Designing a minibinder against a bacterial soluble P-type ATPase

This site on a bacterial soluble P-type ATPase mixes exposed leucines and methionines with charged side chains and open loop backbone. The chemical problem is to cover greasy surface without stranding polar groups away from water.

Target sequence: MIRIEIPGTGPVNIQNVIFDYNGTIAADGCLLDGVGPAMNRLAHRLDFHVVTADTFGSVREQLEGVKAEVVLISNQEQDQKKLDVLKHIGSETTMAVGNGVNDALMLKHARLGVAVLGEEGMALPALMSADVMIRHILDLFAFFENPKRLIATLRN

Starting binder, a helical minibinder of 92 residues: SEENVDGMSDKGLVKLAQEIIAEIKKLIKQLKNKDEEVKKILKIANQFRELLDASVDKKGKVSELTRAQLKKMVKWARAFKKIAEEKLAAEQ

This is the structural model for those sequences.
Amino acid sequence: MIRIEIPGTGPVNIQNVIFDYNGTIAADGCLLDGVGPAMNRLAHRLDFHVVTADTFGSVREQLEGVKAEVVLISNQEQDQKKLDVLKHIGSETTMAVGNGVNDALMLKHARLGVAVLGEEGMALPALMSADVMIRHILDLFAFFENPKRLIATLRN
Amino acid sequence: SEENVDGMSDKGLVKLAQEIIAEIKKLIKQLKNKDEEVKKILKIANQFRELLDASVDKKGKVSELTRAQLKKMVKWARAFKKIAEEKLAAEQ
Repeated sequence: MIRIEIPGTGPVNIQNVIFDYNGTIAADGCLLDGVGPAMNRLAHRLDFHVVTADTFGSVREQLEGVKAEVVLISNQEQDQKKLDVLKHIGSETTMAVGNGVNDALMLKHARLGVAVLGEEGMALPALMSADVMIRHILDLFAFFENPKRLIATLRN
Repeated sequence: SEENVDGMSDKGLVKLAQEIIAEIKKLIKQLKNKDEEVKKILKIANQFRELLDASVDKKGKVSELTRAQLKKMVKWARAFKKIAEEKLAAEQ
């Protein structure tokens, strides 16, 4: 669990982090460099979850040896399915991280929604639903090691 | 620190967002190197401008964006402007 002090809002406790896979922590189906090691380094403090419609097994292969739970969802109604996963994990202690149109509901309803301006871009609905924008996914993990960076971008 | 957007009218917020987007485009024009991040920022800025233009009716009343959405657009436009400023400074 990580406690984040947000000026004007007060403390926020995060136990869970839920990621969309493609466009968030992966490009072209491949996990981005540094993400696996960062998750493993932080797994004693946070529970990581990766939500994906990918049924090919390539996501599980890419995440082999990475301390994260893979949650498979159907291709249909992905936005609602991602929200359902968030609610099952517990919205009030969960940070959601995404970049696409189908992440907007999850980002809006999470305790903290994070939109990523990543290699595959960022959809406007995700940005408008999020509380925080980051330029690179590794900035999120750097934030967990130094929370002062997140405070600079949060709304009061 | 938070800027003083809380006292602005909806029209004021639209105008502020439009002005920041114009500044972003001006900064990007000055860049020698327009990397992939800059291209993404410009695309988002253009989308913001389209939303802002469509939000104001013929009488100048804001009707298609909520106050909360307008504040978010100002917040994100400021963040993108800062990124463009940093890139331009790095070229000097």

All structures here are computed, and outcomes are judged from those modelled interfaces rather than measured. Residues numbered above 100 are the target's, and the rest are the binder's. Each mutant is made from and compared with the working design, the best so far.

1. Problem: On helix 3, A79 grazes target M133, and F80 rests against L127 and M133. Can A79->G with F80->V be regarded as beneficial? Solution: No, the pair is predicted to be detrimental and is dropped. No reliable complex emerges, perhaps because both edits remove nonpolar bulk.

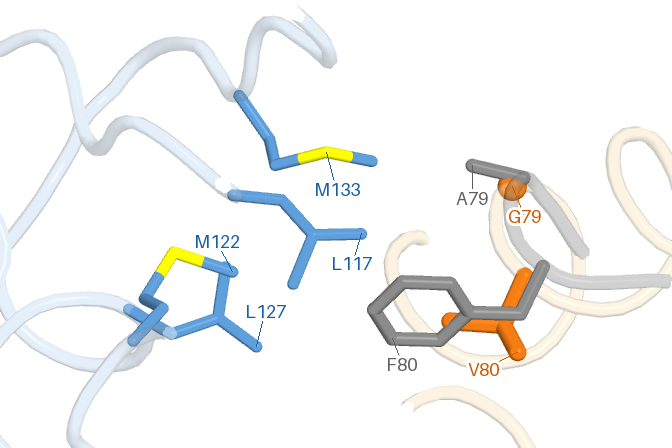
A79->G and F80->V laid onto the earlier pose near L127 and M133, with old side chains gray, new ones orange and target residues blue. Each close-up shows one of several predicted models, with close polar atoms joined by dashes; the description keeps to bonds found in a majority of the models.

2. Problem: A79->G alone removes the methyl group brushing M133. Is this mutant expected to bind the target better or worse than the working design? Solution: Neither, it is predicted to be about the same, and A79 stays. Glycine lightly meets N156, and the methyl seems to contribute little.

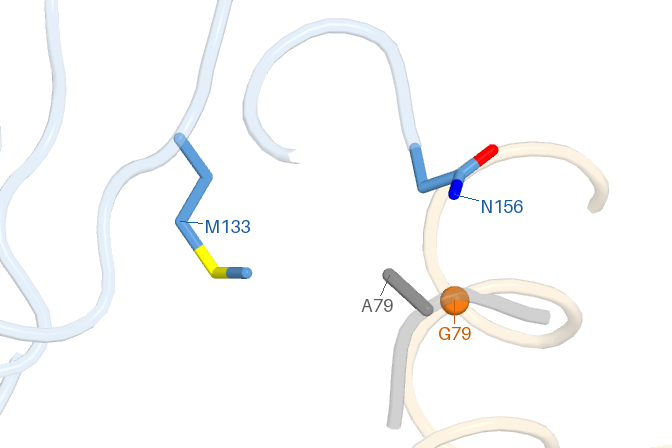
A79->G beside target M133 and N156.

3. Problem: I24 on helix 1 has no lasting target contact, while I44 on helix 2 skims L117, M122 and L127. On a budget for improvements only, does I24->T with I44->V qualify? Solution: It qualifies; predicted binding rises greatly, making this the working design. T24 makes no steady contact, V44 skims M122 and L127, and binder I41 now settles against L117. The smaller valine may let helix 2 seat better, though neither edit is tested alone.

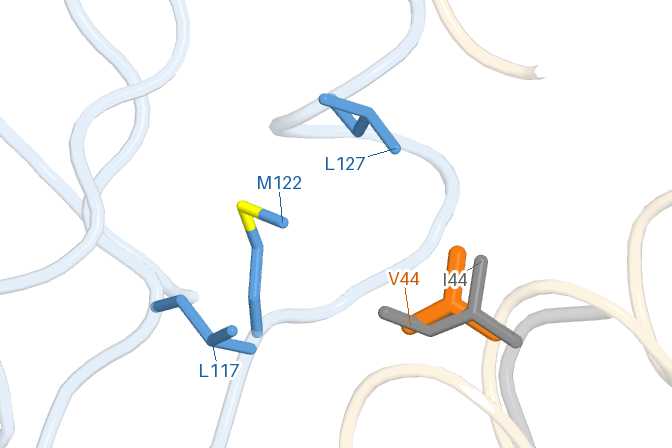
I44->V among target L117, M122 and L127.

4. Problem: K40 on helix 2 lies against L117 and G121 and hydrogen-bonds to the G118 backbone. W76 on helix 3 covers L127, D131, V132 and M133 and hydrogen-bonds to the L127 backbone. Is modelled binding better with K40->F and W76->F? Solution: No, it is predicted to be worse, and the mutant is dropped. F40 meets L117 and M122, F76 keeps L127 and M133, and binder Q47 gains L124. The cost may lie in losing the hydrogen bonds, along with the packing of I41 against L117 and F80 against L127.

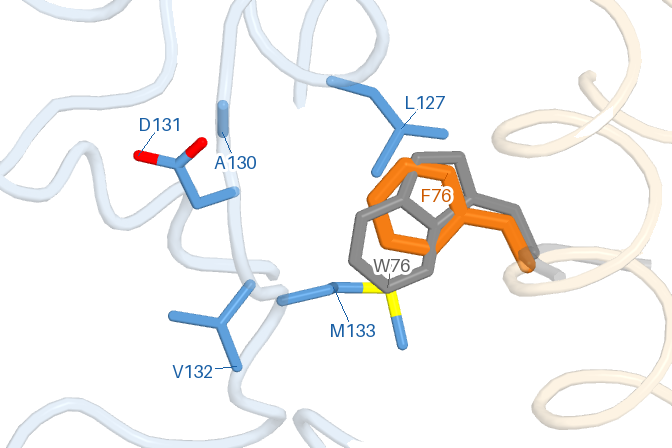
W76->F near target L127, D131, V132 and M133.

5. Problem: Q47 on helix 2 grazes L124, while on helix 3, I83 leans on R135 and E86 forms a salt bridge with it. Can Q47->H, I83->A and E86->Y be regarded as beneficial? Solution: No, together they are predicted to be highly detrimental and are discarded. The binder cannot be placed reliably, plausibly because R135 loses both nonpolar cover and a charge partner.

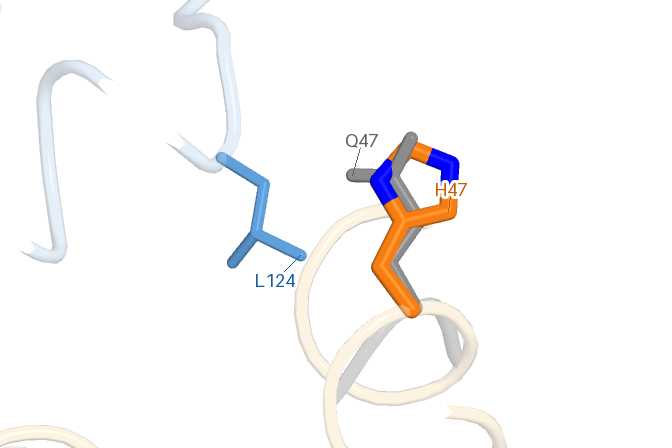
Q47->H laid onto the earlier pose beside target L124.

6. Problem: On helix 3, Q69 and K72 contact M128, and K72 hydrogen-bonds to the M128 and A130 backbone. K75 bonds to the D131 backbone and touches N156, and A79 brushes M133. Would a mutant with Q69->Y, K72->E, K75->Y and A79->Y bind the target better or worse than the working design? Solution: Predicted binding is far worse, and the working design stands. No dependable arrangement results. Glutamate cannot donate lysine's hydrogen bonds, and the tyrosines may crowd the interface.

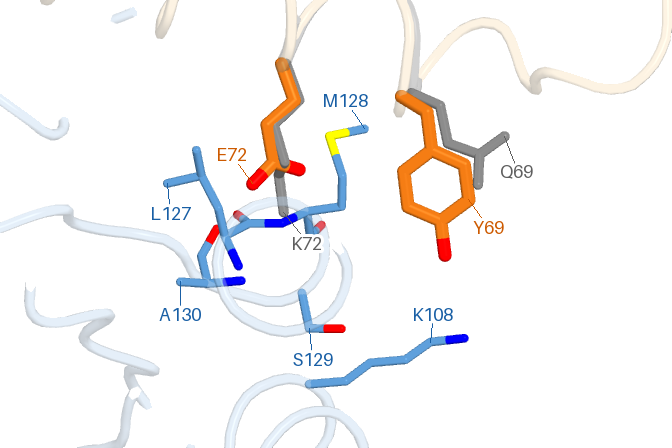
Q69->Y and K72->E laid onto the earlier pose near target M128, S129 and A130.

7. Problem: L51 on helix 2 skims L124, K72 holds the M128 and A130 backbone, A79 grazes M133, and F80 contacts L127 and M133. Do L51->D, K72->V, A79->N and F80->L qualify as an improvement? Solution: They don't; predicted binding falls steeply, and none is kept. The binder's placement becomes uncertain. Charge beside a leucine and lost backbone bonds are both plausible causes.

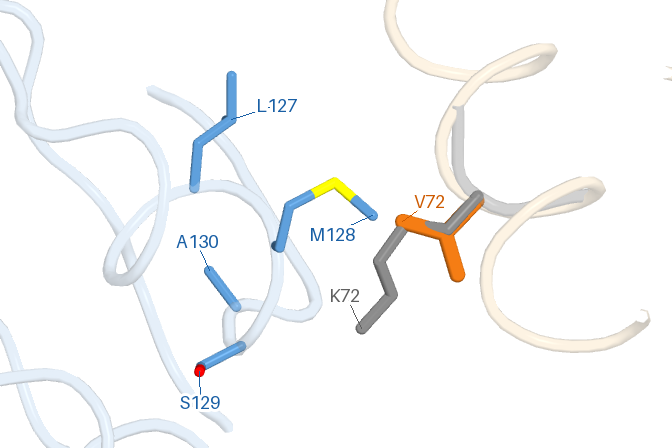
K72->V laid onto the earlier pose near target M128 and A130.

8. Problem: E36 on helix 2 has no persistent target partner. Is binding better with E36->N? Solution: No, it is computed to be about the same, so E36 stays. Asparagine only just reaches E119, suggesting a peripheral position.

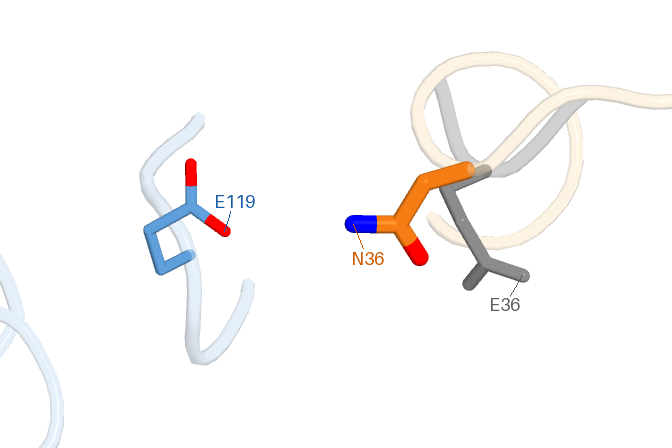
E36->N beside target E119.

9. Problem: S55 on helix 2 makes no steady contact. On helix 3, Q69 and M73 lie against M128, and W76 bonds to the L127 backbone while covering L127 and D131 through M133. Can S55->Y, Q69->D, M73->V and W76->F be regarded as beneficial? Solution: Yes, the set is predicted to be beneficial and gives the new working design. Y55 finds no partner, D69 and V73 keep M128, and F76 covers L127, V132 and M133. Binder Q47 gains L124 while F80 loses L127. Tryptophan's hydrogen bond appears dispensable here, but no single edit can take the credit.

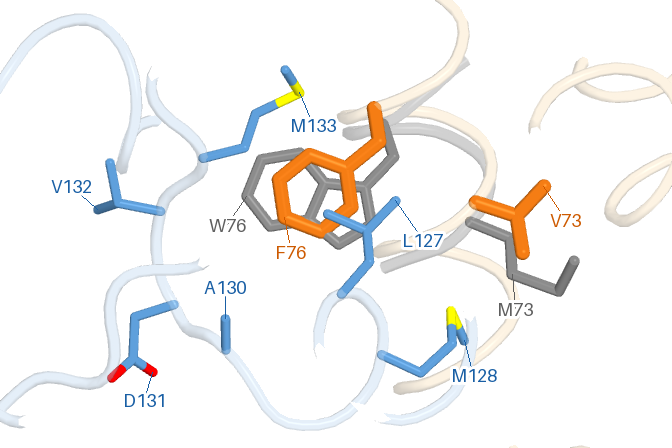
W76->F and M73->V near target L127, M128, V132 and M133.

10. Problem: D69 sits against M128. Does D69->M earn a place in a budget for improvements? Solution: It doesn't; predicted binding goes down sharply, and D69 stays. Methionine still touches M128, so the contacts leave the loss unexplained.

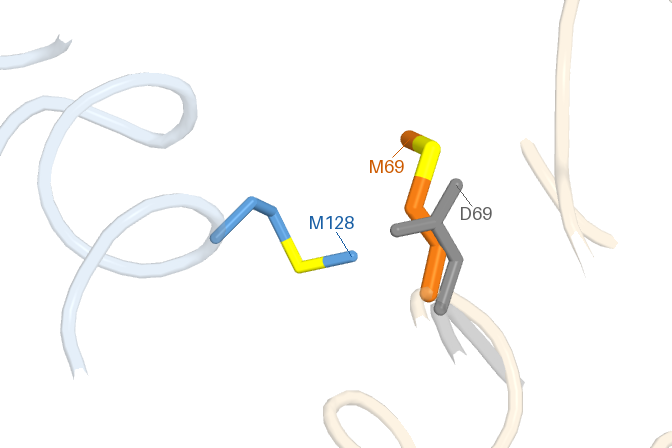
D69->M beside target M128.

11. Problem: K40 contacts L117, G121 and the G118 backbone, D69 touches M128, K72 bonds to the M128 and A130 backbone, and E86 pairs with R135. Is binding better with K40->N, D69->N, K72->F and E86->Q? Solution: No, it is predicted to be much worse, and the mutant is dropped. N40 keeps G118 and G121 but loses L117, N69 adds a hydrogen bond to R155, and F72 meets L127, M128 and R155. These gains probably cannot repay the loss of the E86 salt bridge, the backbone bonds of K72 and K75, and F76's contact with V132.

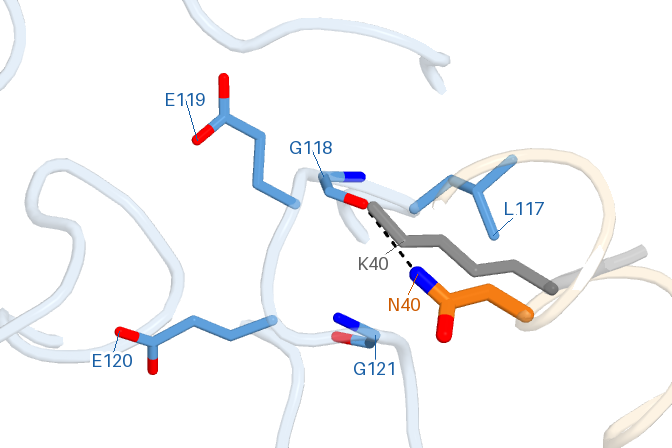
K40->N beside target L117, G118 and G121.

12. Problem: F76 covers L127, V132 and M133. Is binding better with F76->M? Solution: No, it is modelled as far worse, so F76 stays. No trustworthy complex is found. This patch accommodates tryptophan or phenylalanine, suggesting that it needs a broad, rigid ring that a flexible chain cannot replace.

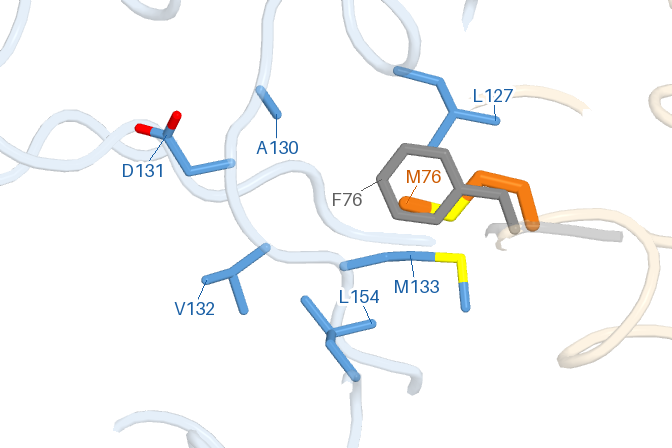
F76->M laid onto the earlier pose near target L127, V132 and M133.

13. Problem: I83 leans on R135. Can I83->G be regarded as beneficial? Solution: No, it is predicted to be strongly detrimental, and I83 stays. Glycine hardly reaches R135, and Q47 loses L124. New contacts from E37 to R135 and H136, and from F80 to L127, do not compensate, nor does K87 parting from the like-charged R135. Glycine probably uncovers the arginine's nonpolar stem and loosens the helix.

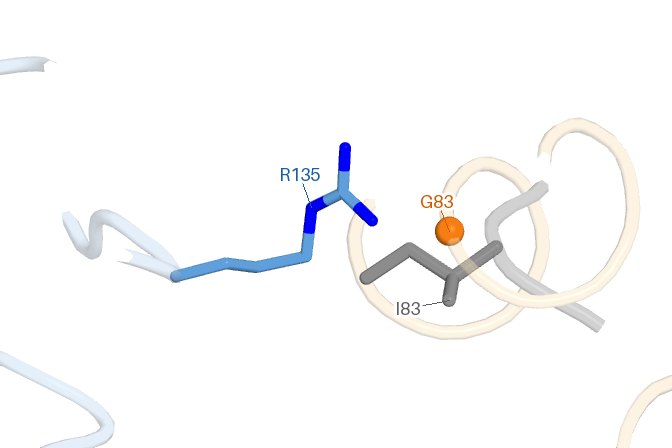
I83->G beside target R135.

14. Problem: F80 rests on M133. Would the F80->V mutant bind better or worse? Solution: Worse; predicted binding drops, and F80 stays. Valine only grazes M133 and is probably too short to fill the ring's space.

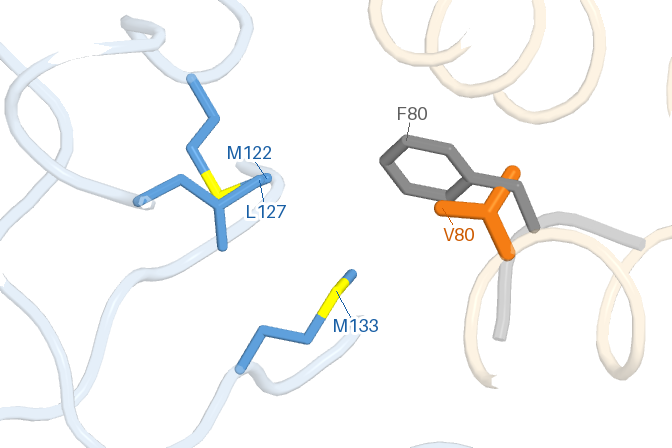
F80->V near target M122, L127 and M133.

15. Problem: E37 on helix 2 and E86 both form salt bridges with R135, and K40 contacts L117, G118 and G121. Do E37->F, K40->R and E86->K qualify as an improvement? Solution: They don't; computed binding goes down, and none is kept. F37 lies against L117 and R135, and R40 keeps the G118 bond and reaches E119. K86 has no partner, I83 loses R135, and F76 loses V132. Removing both acids from around the arginine is a likely cost.

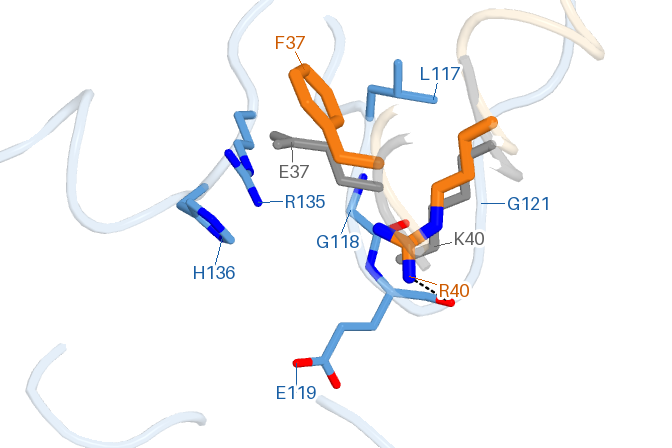
K40->R and E37->F near target L117, G118, E119 and R135.

16. Problem: K40 lies along L117 and G121 and bonds to the G118 backbone. Is binding better with K40->L? Solution: Yes, it is predicted to be better, and this becomes the working design. Leucine keeps L117 and G121 without the hydrogen bond, so a compact nonpolar fit may matter more here. Phenylalanine, asparagine and arginine appear only alongside other edits and cannot be ranked individually.

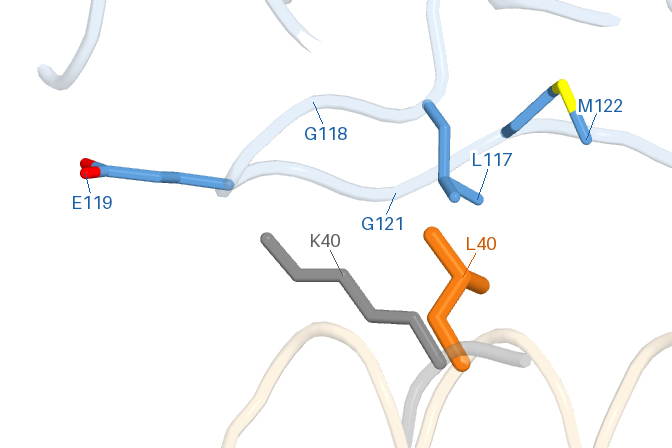
K40->L beside target L117, G118 and G121.

17. Problem: On helix 2, F48 contacts L124 and L127, and L51 contacts L124. Loop residue S63 has no steady partner. Can F48->M, L51->M and S63->A be regarded as beneficial? Solution: Yes, they are predicted to be beneficial and enter the working design. M48 merely brushes L124, M51 spans L124 and M128, and A63 remains unengaged. Flexible methionines may follow this target helix better, though the edits are not separated.

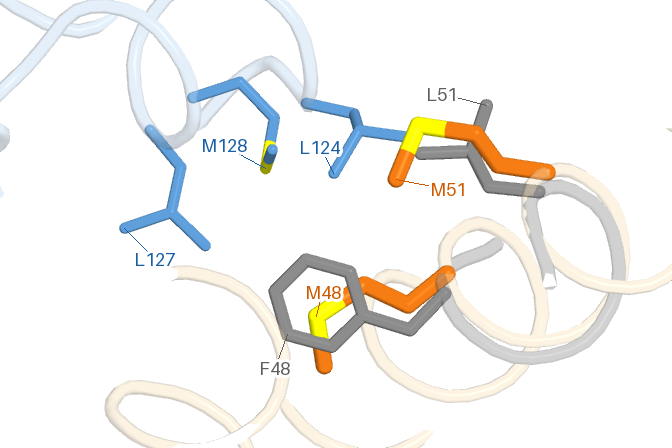
F48->M and L51->M near target L124, L127 and M128.

18. Problem: E36 still lacks a steady contact. Would the E36->N mutant of this working design bind the target better or worse? Solution: Neither, it is expected to be about the same, and E36 stays. Asparagine hydrogen-bonds to the E119 backbone, perhaps merely replacing a bond to water.

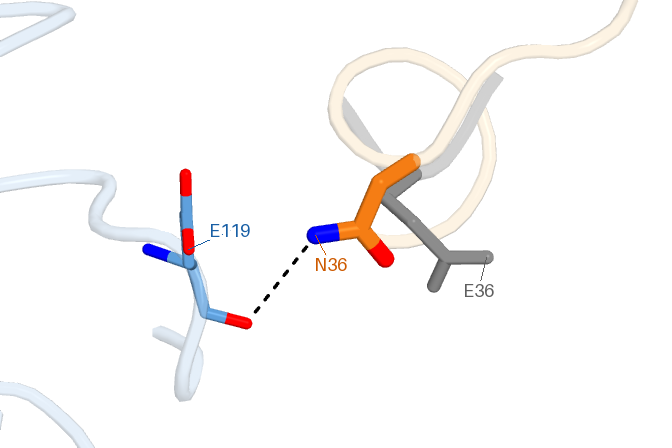
E36->N next to target E119.

The best design overall is mutant 17, which has a confidently modelled interface and is predicted to bind far better than the start. It carries I24->T, K40->L, I44->V, F48->M, L51->M, S55->Y, S63->A, Q69->D, M73->V and W76->F.

Final sequence: SEENVDGMSDKGLVKLAQEIIAETKKLIKQLKNKDEEVKLILKVANQMREMLDAYVDKKGKVAELTRADLKKVVKFARAFKKIAEEKLAAEQ

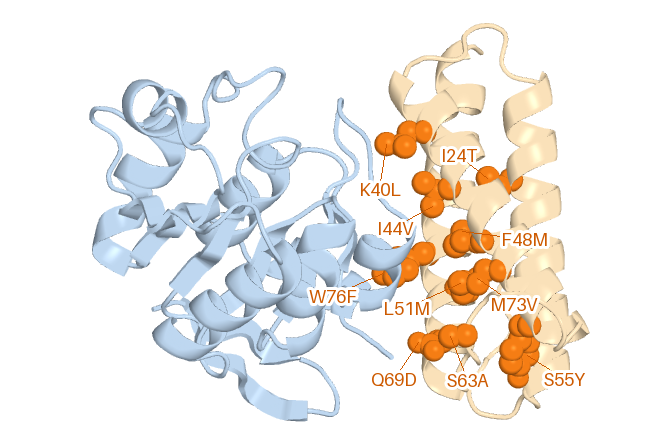
The final complex, with the target pale blue, the binder pale orange and side chains that differ from the start as orange spheres.

The predictions favor a nonpolar face built from binder helices 2 and 3. On helix 2, aliphatic L40, I41 and V44 cover target L117, G121 and M122, while Q47 and M51 meet L124. On helix 3, the predictions favor aromatic rings at 76 and 80 around M133, and a substantial nonpolar side chain at 83 against R135. M51, V73 and D69 surround M128, with aspartate strongly preferred to methionine at 69.

Around that face, the favored designs keep K72 and K75 as hydrogen-bond donors to target backbone, and acidic E37 and E86 beside R135, although the evidence for these comes from combined edits. The predictions argue against replacing the ring at 76 with a flexible chain, shrinking 80 or 83, or stripping away those polar partners.